The target is a protein from Corynebacterium annotated as an aminotransferase; the sequence used here may represent only one domain.

Target sequence: MRRSSSTALADAVLSGEPPTFDPYGGRPRTGYEPPRFCQLCGRKMAVQVTPHGWVAHCAKHGELDSAWLRH

The binder is an antibody Fv with a heavy chain (HC) and a light chain (LC), each numbered sequentially rather than by an antibody convention.

Starting design: VH: QVQLVETGGGLVQPGGSLRLSCEASEINFSDYLMTWVRQAPGKGLEWVSLISPDGQSNLSDSLKGRFTVSRDNSKNTMNLEMNSLRAGDTAVYYCARVNESLDLGLDVWGQGTTVTVSS VL: AIQLTQSPSSLSASVGDRVTITCQATHDIDDDLNWYQQKPGKAPKLLIYDTSKLHTGVPSRFSGSGFGTTFTFTISSLQPEDIATYFCHQSHELPHIFGPGTKVEIK

Predicted complex (target, then binder):
Amino acid sequence: MRRSSSTALADAVLSGEPPTFDPYGGRPRTGYEPPRFCQLCGRKMAVQVTPHGWVAHCAKHGELDSAWLRH
Amino acid sequence: QVQLVETGGGLVQPGGSLRLSCEASEINFSDYLMTWVRQAPGKGLEWVSLISPDGQSNLSDSLKGRFTVSRDNSKNTMNLEMNSLRAGDTAVYYCARVNESLDLGLDVWGQGTTVTVSS
Amino acid sequence: AIQLTQSPSSLSASVGDRVTITCQATHDIDDDLNWYQQKPGKAPKLLIYDTSKLHTGVPSRFSGSGFGTTFTFTISSLQPEDIATYFCHQSHELPHIFGPGTKVEIK
Repeated sequence: MRRSSSTALADAVLSGEPPTFDPYGGRPRTGYEPPRFCQLCGRKMAVQVTPHGWVAHCAKHGELDSAWLRH
Repeated sequence: QVQLVETGGGLVQPGGSLRLSCEASEINFSDYLMTWVRQAPGKGLEWVSLISPDGQSNLSDSLKGRFTVSRDNSKNTMNLEMNSLRAGDTAVYYCARVNESLDLGLDVWGQGTTVTVSS
Repeated sequence: AIQLTQSPSSLSASVGDRVTITCQATHDIDDDLNWYQQKPGKAPKLLIYDTSKLHTGVPSRFSGSGFGTTFTFTISSLQPEDIATYFCHQSHELPHIFGPGTKVEIK
């Protein structure tokens, strides 16, 4: 499986633009859960658990690291 | 084997409302993203909406506020609620299954249901 | 939002001819381009996904290529049953829009 080197997903999330597709599928956001869907294209996210959270990967739009979303 | 059937089309006056239904048979409906696509007479295919297995939707910008898509996985149905209809909404409306293993290609289509908006 | 164009808008060819249709995207969509055939009075049918992969049961005379913004659909030897309108479709990002279509007829 080829992983994307795109930064498009991270750029969209970190810029604070409203998602074009609900990444949580209508589930309440708690701020610490990985997205289930790519907010740019609707593809299912591939999620890896890490010691401090998770990394989620869209095959087309790159990865999102939970560490980037913390306050 | 795998079939999608749209119902609910008909003749409606401008400003009116219709509810279209798409019923799936012999497929695992709850596993799939689903899509509505419409085609005005003599025109091309226009993407209308996408809806996730969990019921979250994305609609064409021009249709937001007038159309709503929903699904009921227990009944293997997807619905398109259309309000404030205009002449430009006259089209054949198809439902289609989105297949992630086929690059989100639309691998199963219904036969379509016709909506005519006419005064 | 991504826009798609197709050329030509229509064409006429003889049985056995090679037919080529081009789809252009306004933004890079990698290889996320799909092709559909629609015969008169019928629903569309998926032919090609992911630029070049044939869907199950699609004859080998159909092919696709491209990457990024320019994509080509080819029928190597046109058959009478290939009379249809052909649409490209991008699935790279939402909204997953279609091209305007190319009508293929027999001379």

The site consists mostly of loops, spanning target residues T20–G25, R36–K44 and K60, together with H61 on a strand. Below, binder residues carry HC or LC, and residues without a prefix belong to the target. All structures and binding changes are computed by a model, and none is measured. Each step modifies the current lead, initially the starting design, and is compared with it.

## Step 1: HC L50→F

Once HC L50→F is made, the binder is predicted to grip the target more loosely than the current lead does. The leucine, in CDR-H2, rests against F21, whereas the phenylalanine only grazes it. In these surroundings the rigid ring may struggle to find a useful angle. The leucine stays.

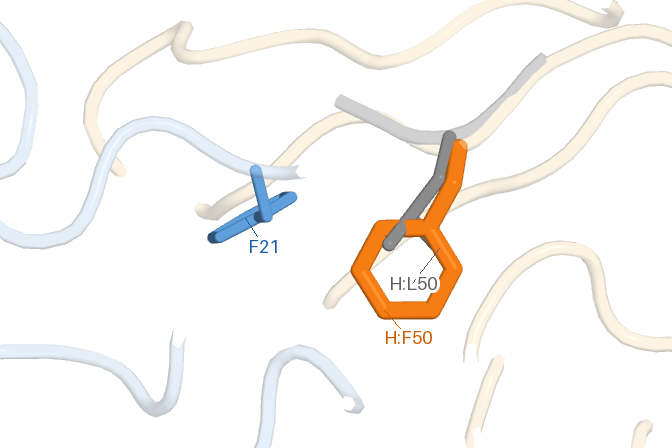
HC L50→F beside target F21, with the old side chain in gray, the new one in orange and target residues in blue. Each close-up shows one of several predicted models, with close polar atoms joined by dashes; a bond that most other predictions lack is treated as absent in the text.

## Step 2: HC L33→W

With HC L33→W, predicted binding is far weaker. The CDR-H1 leucine makes only marginal contact with F21 and G42, and the tryptophan variant cannot be placed reliably on the target. The indole may be too large for the space, though no dependable structure supports that inference. The substitution is dropped.

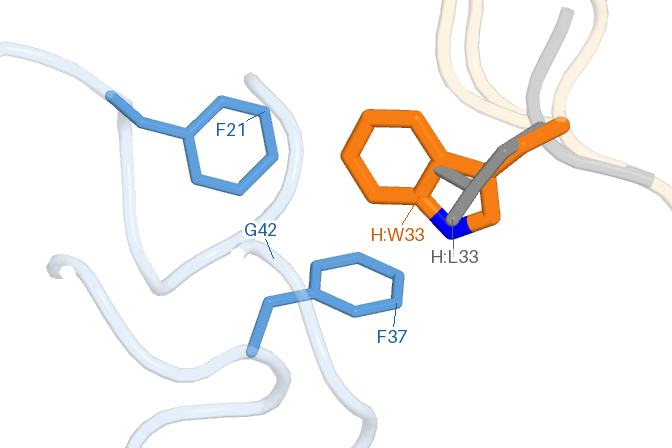
HC L33→W with target F21, F37 and G42.

## Step 3: HC L50→V and HC D54→E

The modelled interaction of the variant carrying HC L50→V and HC D54→E loses strength against the current lead. Valine still contacts F21, while glutamate preserves the CDR-H2 salt bridge to R36 and also lies against that arginine. These contacts do not explain the loss, and neither substitution can be blamed alone. Both are discarded.

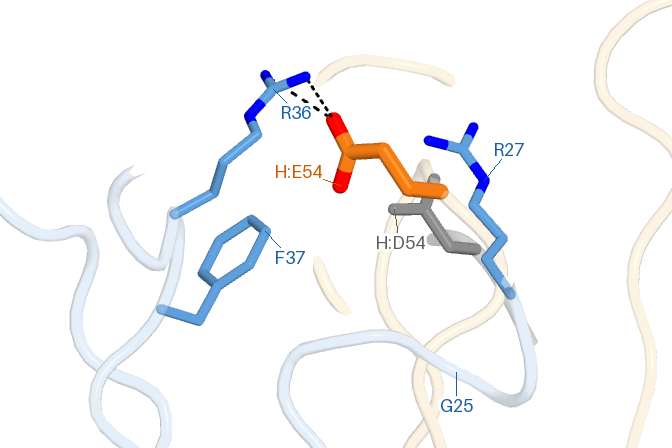
HC D54→E with target G25, R27, R36 and F37.

## Step 4: HC E100→G

After HC E100→G, the binder is expected to hold the target much more loosely. This CDR-H3 glutamate lies along K44 and hydrogen-bonds to its backbone; with glycine, the binding arrangement becomes uncertain. Removing the side chain forfeits those interactions and may also make the loop more flexible. The glutamate is retained.

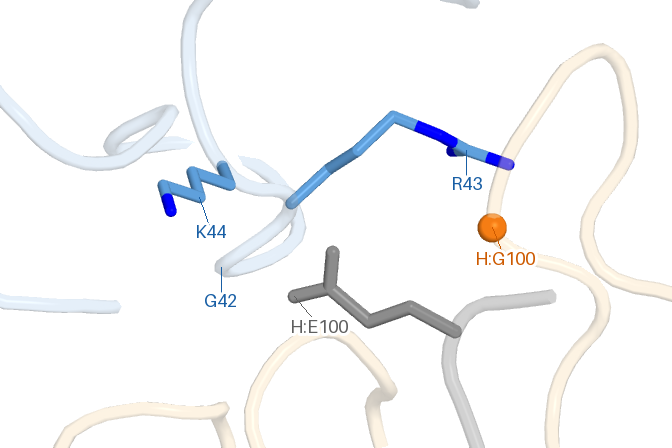
HC E100→G with target G42, R43 and K44.

## Step 5: HC L33→R

HC L33→R gives a binder predicted to bind far more weakly. As with tryptophan, the leucine's light contact with F21 and G42 gives way to an unreliable placement. Arginine is long, and its charge may be unwelcome near R43 and K44, but excess size would account for both results. The lead is unchanged.

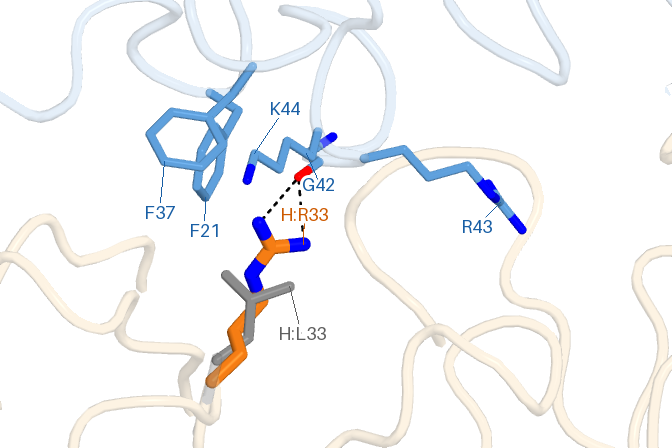
HC L33→R with target F21, F37, G42, R43 and K44.

## Step 6: LC L94→N

The LC L94→N variant loses much of the lead's computed binding strength. The CDR-L3 leucine nestles among F21, L40 and C41. Asparagine keeps the backbone-to-backbone hydrogen bond with L40 but turns to T20, touching it and bonding to its backbone. Elsewhere, LC D50 gains a salt bridge to K60 and LC H92 settles against H61. These additions apparently cannot replace nonpolar contact with the hydrophobic patch, and the leucine remains.

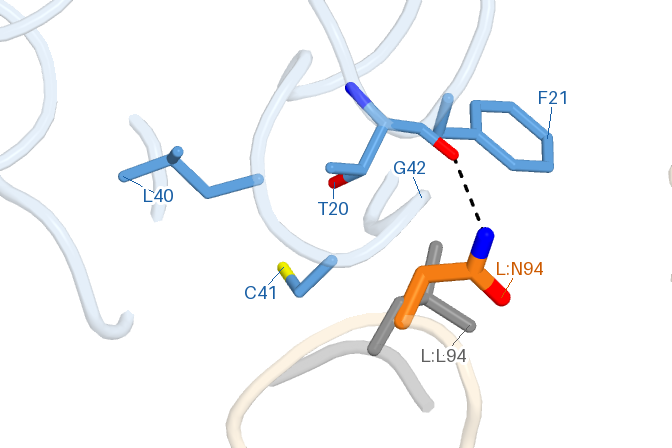
LC L94→N with target T20, F21, L40, C41 and G42.

## Step 7: HC L33→H and LC L94→F

Once HC L33→H and LC L94→F are made, the binder is predicted to grip more tightly than the current lead does. Where HC L33 made little contact, histidine meets F21 and F37 and hydrogen-bonds to the G42 backbone. Its compact polar ring plausibly fits where tryptophan and arginine do not. LC F94 covers F21 and C41, gives up packing against L40 while keeping their backbone bond, and adds a backbone hydrogen bond to T20.

Nearby, HC D103 and LC D50 form salt bridges with K60, and LC H92 leans on H61. HC S52 leaves F21, and HC N58 loses its bond to T20. The gain cannot be divided between the substitutions, and the pair becomes the current lead.

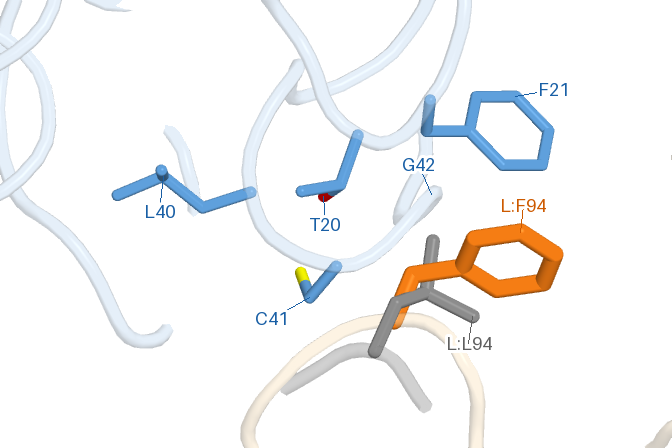
LC L94→F with target T20, F21, L40, C41 and G42.

## Step 8: LC E93→L

With LC E93→L, predicted binding is tighter. The CDR-L3 glutamate merely brushes L40, C41 and H61, whereas leucine sits firmly against L40. A nonpolar side chain probably suits this neighbour better than a carboxylate, which is costly to strip of water. The substitution is carried forward.

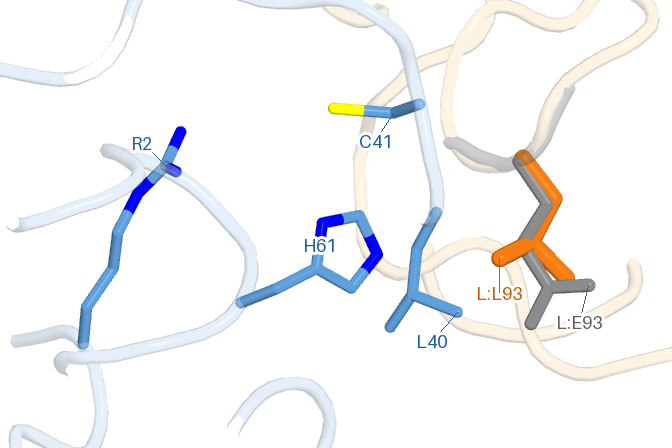
LC E93→L with target R2, L40, C41 and H61.

## Step 9: HC E100→L

The modelled interaction of the HC E100→L variant is weaker than the lead's. Glutamate here contacts R43 and K44 and bonds to the K44 backbone; leucine keeps only the packing against K44. A new salt bridge from HC D54 to R27 does not make up the difference. Taken with the glycine result, this suggests that both the reach and the polar tip of glutamate matter, and it stays.

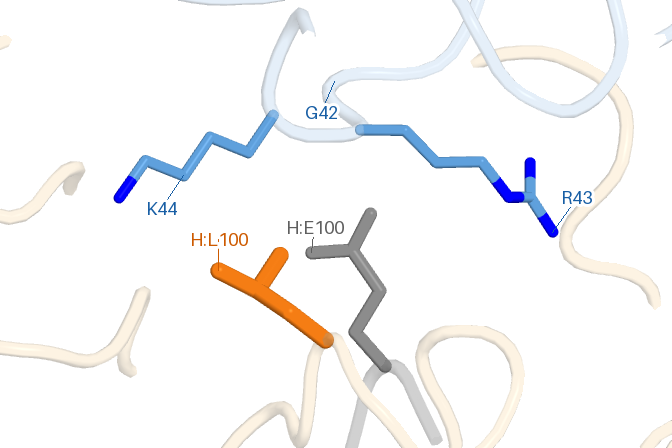
HC E100→L with target G42, R43 and K44.

## Step 10: LC D31→E and LC D32→E

After LC D31→E and LC D32→E, the binder is expected to grip more loosely. Both CDR-L1 positions keep their salt bridges to K60, but LC E32 lacks the aspartate's additional bridge to R43, and LC H92 loses its hydrogen bond to H61. Since charge is conserved, the extra length probably disturbs the geometry, although the substitutions are not separated. Both aspartates remain.

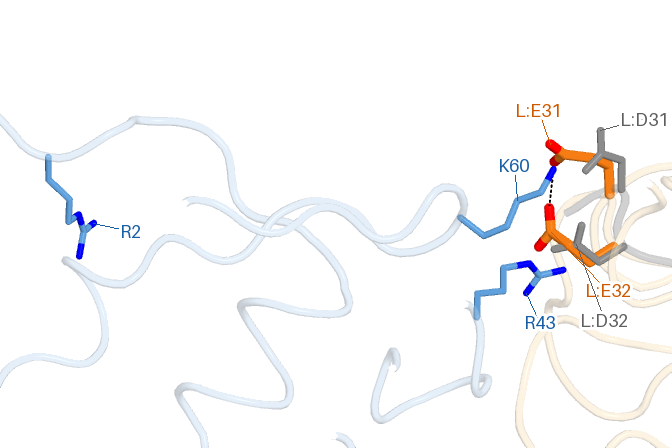
LC D31→E and LC D32→E with target R2, R43 and K60.

## Step 11: HC L104→E

HC L104→E yields far weaker predicted binding. The CDR-H3 leucine lies against R43, while glutamate instead pairs with K60. HC E100 gains a salt bridge to R43, but HC D103 and LC D32 lose theirs, and LC D31 parts from K60. A charge in place of the nonpolar support for R43 seems to disrupt the existing network. The substitution is rejected.

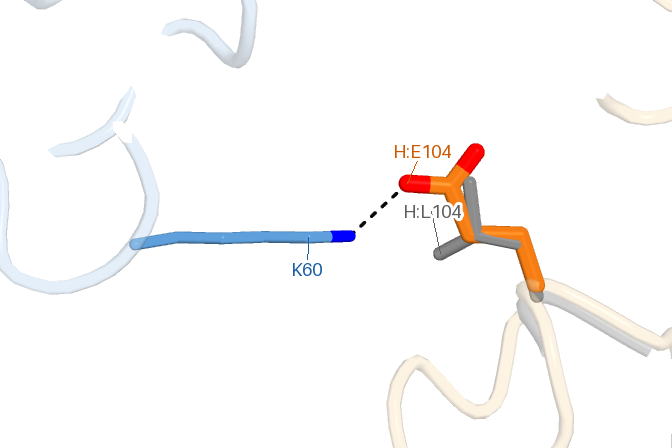
HC L104→E with target K60, the old binder overlaid on the new pose.

## Step 12: HC L50→E

The HC L50→E variant falls far below the lead in computed strength. Glutamate scarcely reaches F21, which the leucine contacts well, and HC H33 loses its bond to the G42 backbone. A carboxylate is probably a poor neighbour for this aromatic ring. The lead stands.

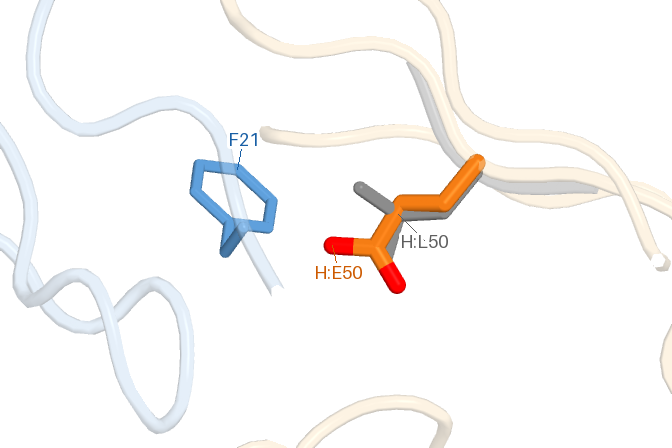
HC L50→E beside target F21.

## Step 13: HC L104→K

Once HC L104→K is made, the predicted grip is much looser. The leucine's contact with R43 disappears, lysine finds no consistent partner, and the binder adopts a different pose. Repulsion from R43 may contribute, but the losses with either charge point to a need for nonpolar packing. The leucine is kept.

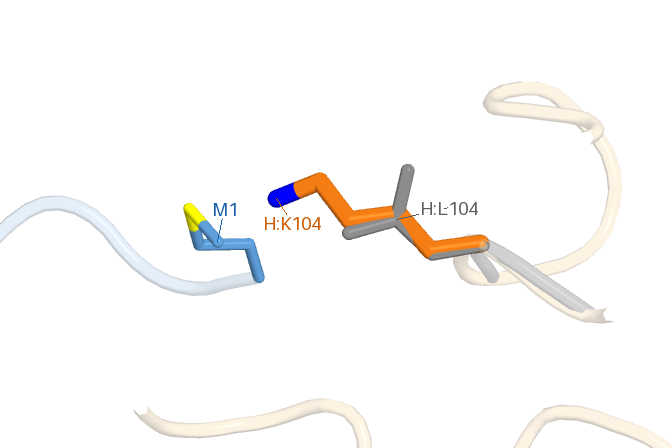
HC L104→K with target M1, the old binder overlaid on the new pose.

## Step 14: HC L50→F

Applied to the current lead, HC L50→F gives tighter predicted binding. Like the leucine, the ring now rests on F21. HC S52 regains F21, HC D54 lies against R36, and HC Q56 reaches P23. Meanwhile HC H33 leaves F21, LC D50 loses its bridge to K60, and LC F94 loses its bond to T20.

The same substitution weakens predicted binding in step 1, before HC H33, LC L93 and LC F94 are present. Together these presumably reshape the surroundings of F21 so that another ring fits. HC F50 is carried forward.

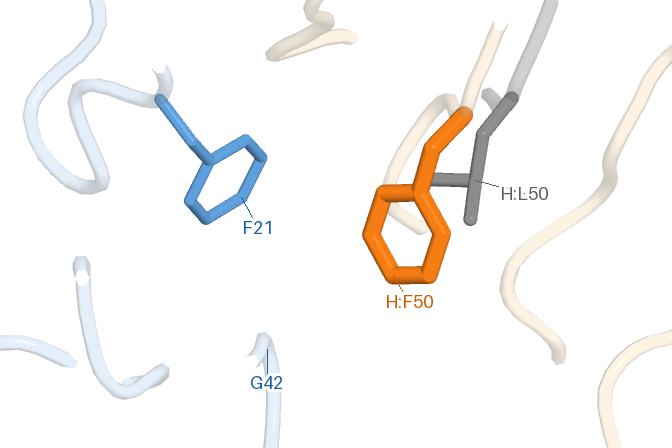
HC L50→F with target F21 and G42.

## Step 15: HC D54→E and LC D31→Q

The variant with HC D54→E and LC D31→Q loses predicted strength against the current lead. Glutamate keeps the R36 contacts and also touches F37, but neutral glutamine gives up the K60 salt bridge and finds no stable replacement. LC D50 recovers its bridge to K60 and LC F94 its bond to T20, while HC S52 leaves F21 and HC Q56 leaves F21 and P23. Either the lost charge or the CDR-H2 rearrangement could be responsible. Neither substitution is kept.

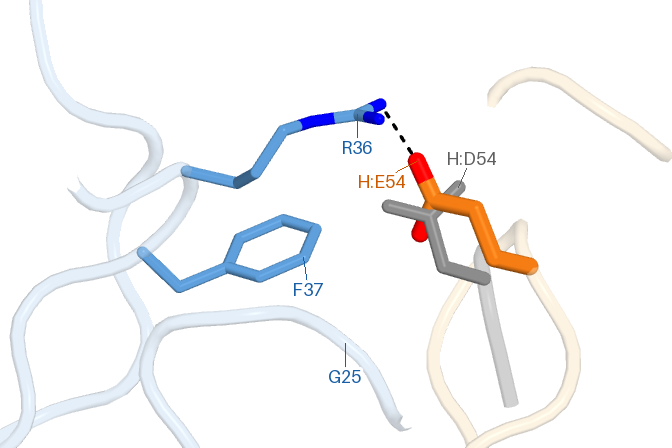
HC D54→E with target G25, R36 and F37.

## The final design

The best design overall is that of step 14, combining HC L33→H, HC L50→F, LC E93→L and LC L94→F. It is predicted to bind far more strongly than the starting design, and its interface is modelled with confidence.

Final design: VH: QVQLVETGGGLVQPGGSLRLSCEASEINFSDYHMTWVRQAPGKGLEWVSFISPDGQSNLSDSLKGRFTVSRDNSKNTMNLEMNSLRAGDTAVYYCARVNESLDLGLDVWGQGTTVTVSS VL: AIQLTQSPSSLSASVGDRVTITCQATHDIDDDLNWYQQKPGKAPKLLIYDTSKLHTGVPSRFSGSGFGTTFTFTISSLQPEDIATYFCHQSHLFPHIFGPGTKVEIK

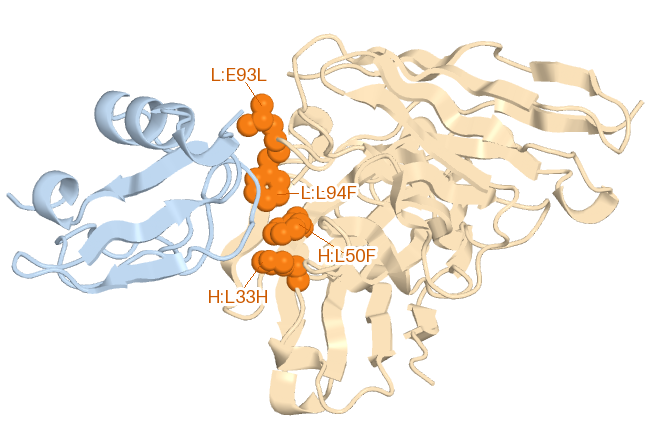
The final complex, with the target in pale blue, the binder in pale orange and side chains that differ from the start as orange spheres.

## What the target wants from a binder

The predictions favor nonpolar cover over F21, L40 and C41, supplied by LC F94, LC L93 and HC F50, the last helping only once the other substitutions are in place. Beside them, compact HC H33 meets F37 and bonds to the G42 backbone, while CDR-L3 hydrogen-bonds to the backbone of L40 and C41.

Around the basic residues, they favor carefully placed acids: HC D54 at R36, HC E100 at K44, HC D103 at R43, LC D31 at K60, and LC D32 spanning R43 and K60. Nonpolar HC L104 supports R43 within this network.

They disfavor tryptophan or arginine at HC 33, glutamate at HC 50, either charge at HC 104, asparagine at LC 94, and glycine or leucine at HC 100. Lengthening the aspartates also brings no predicted benefit, although it is tested only in paired substitutions.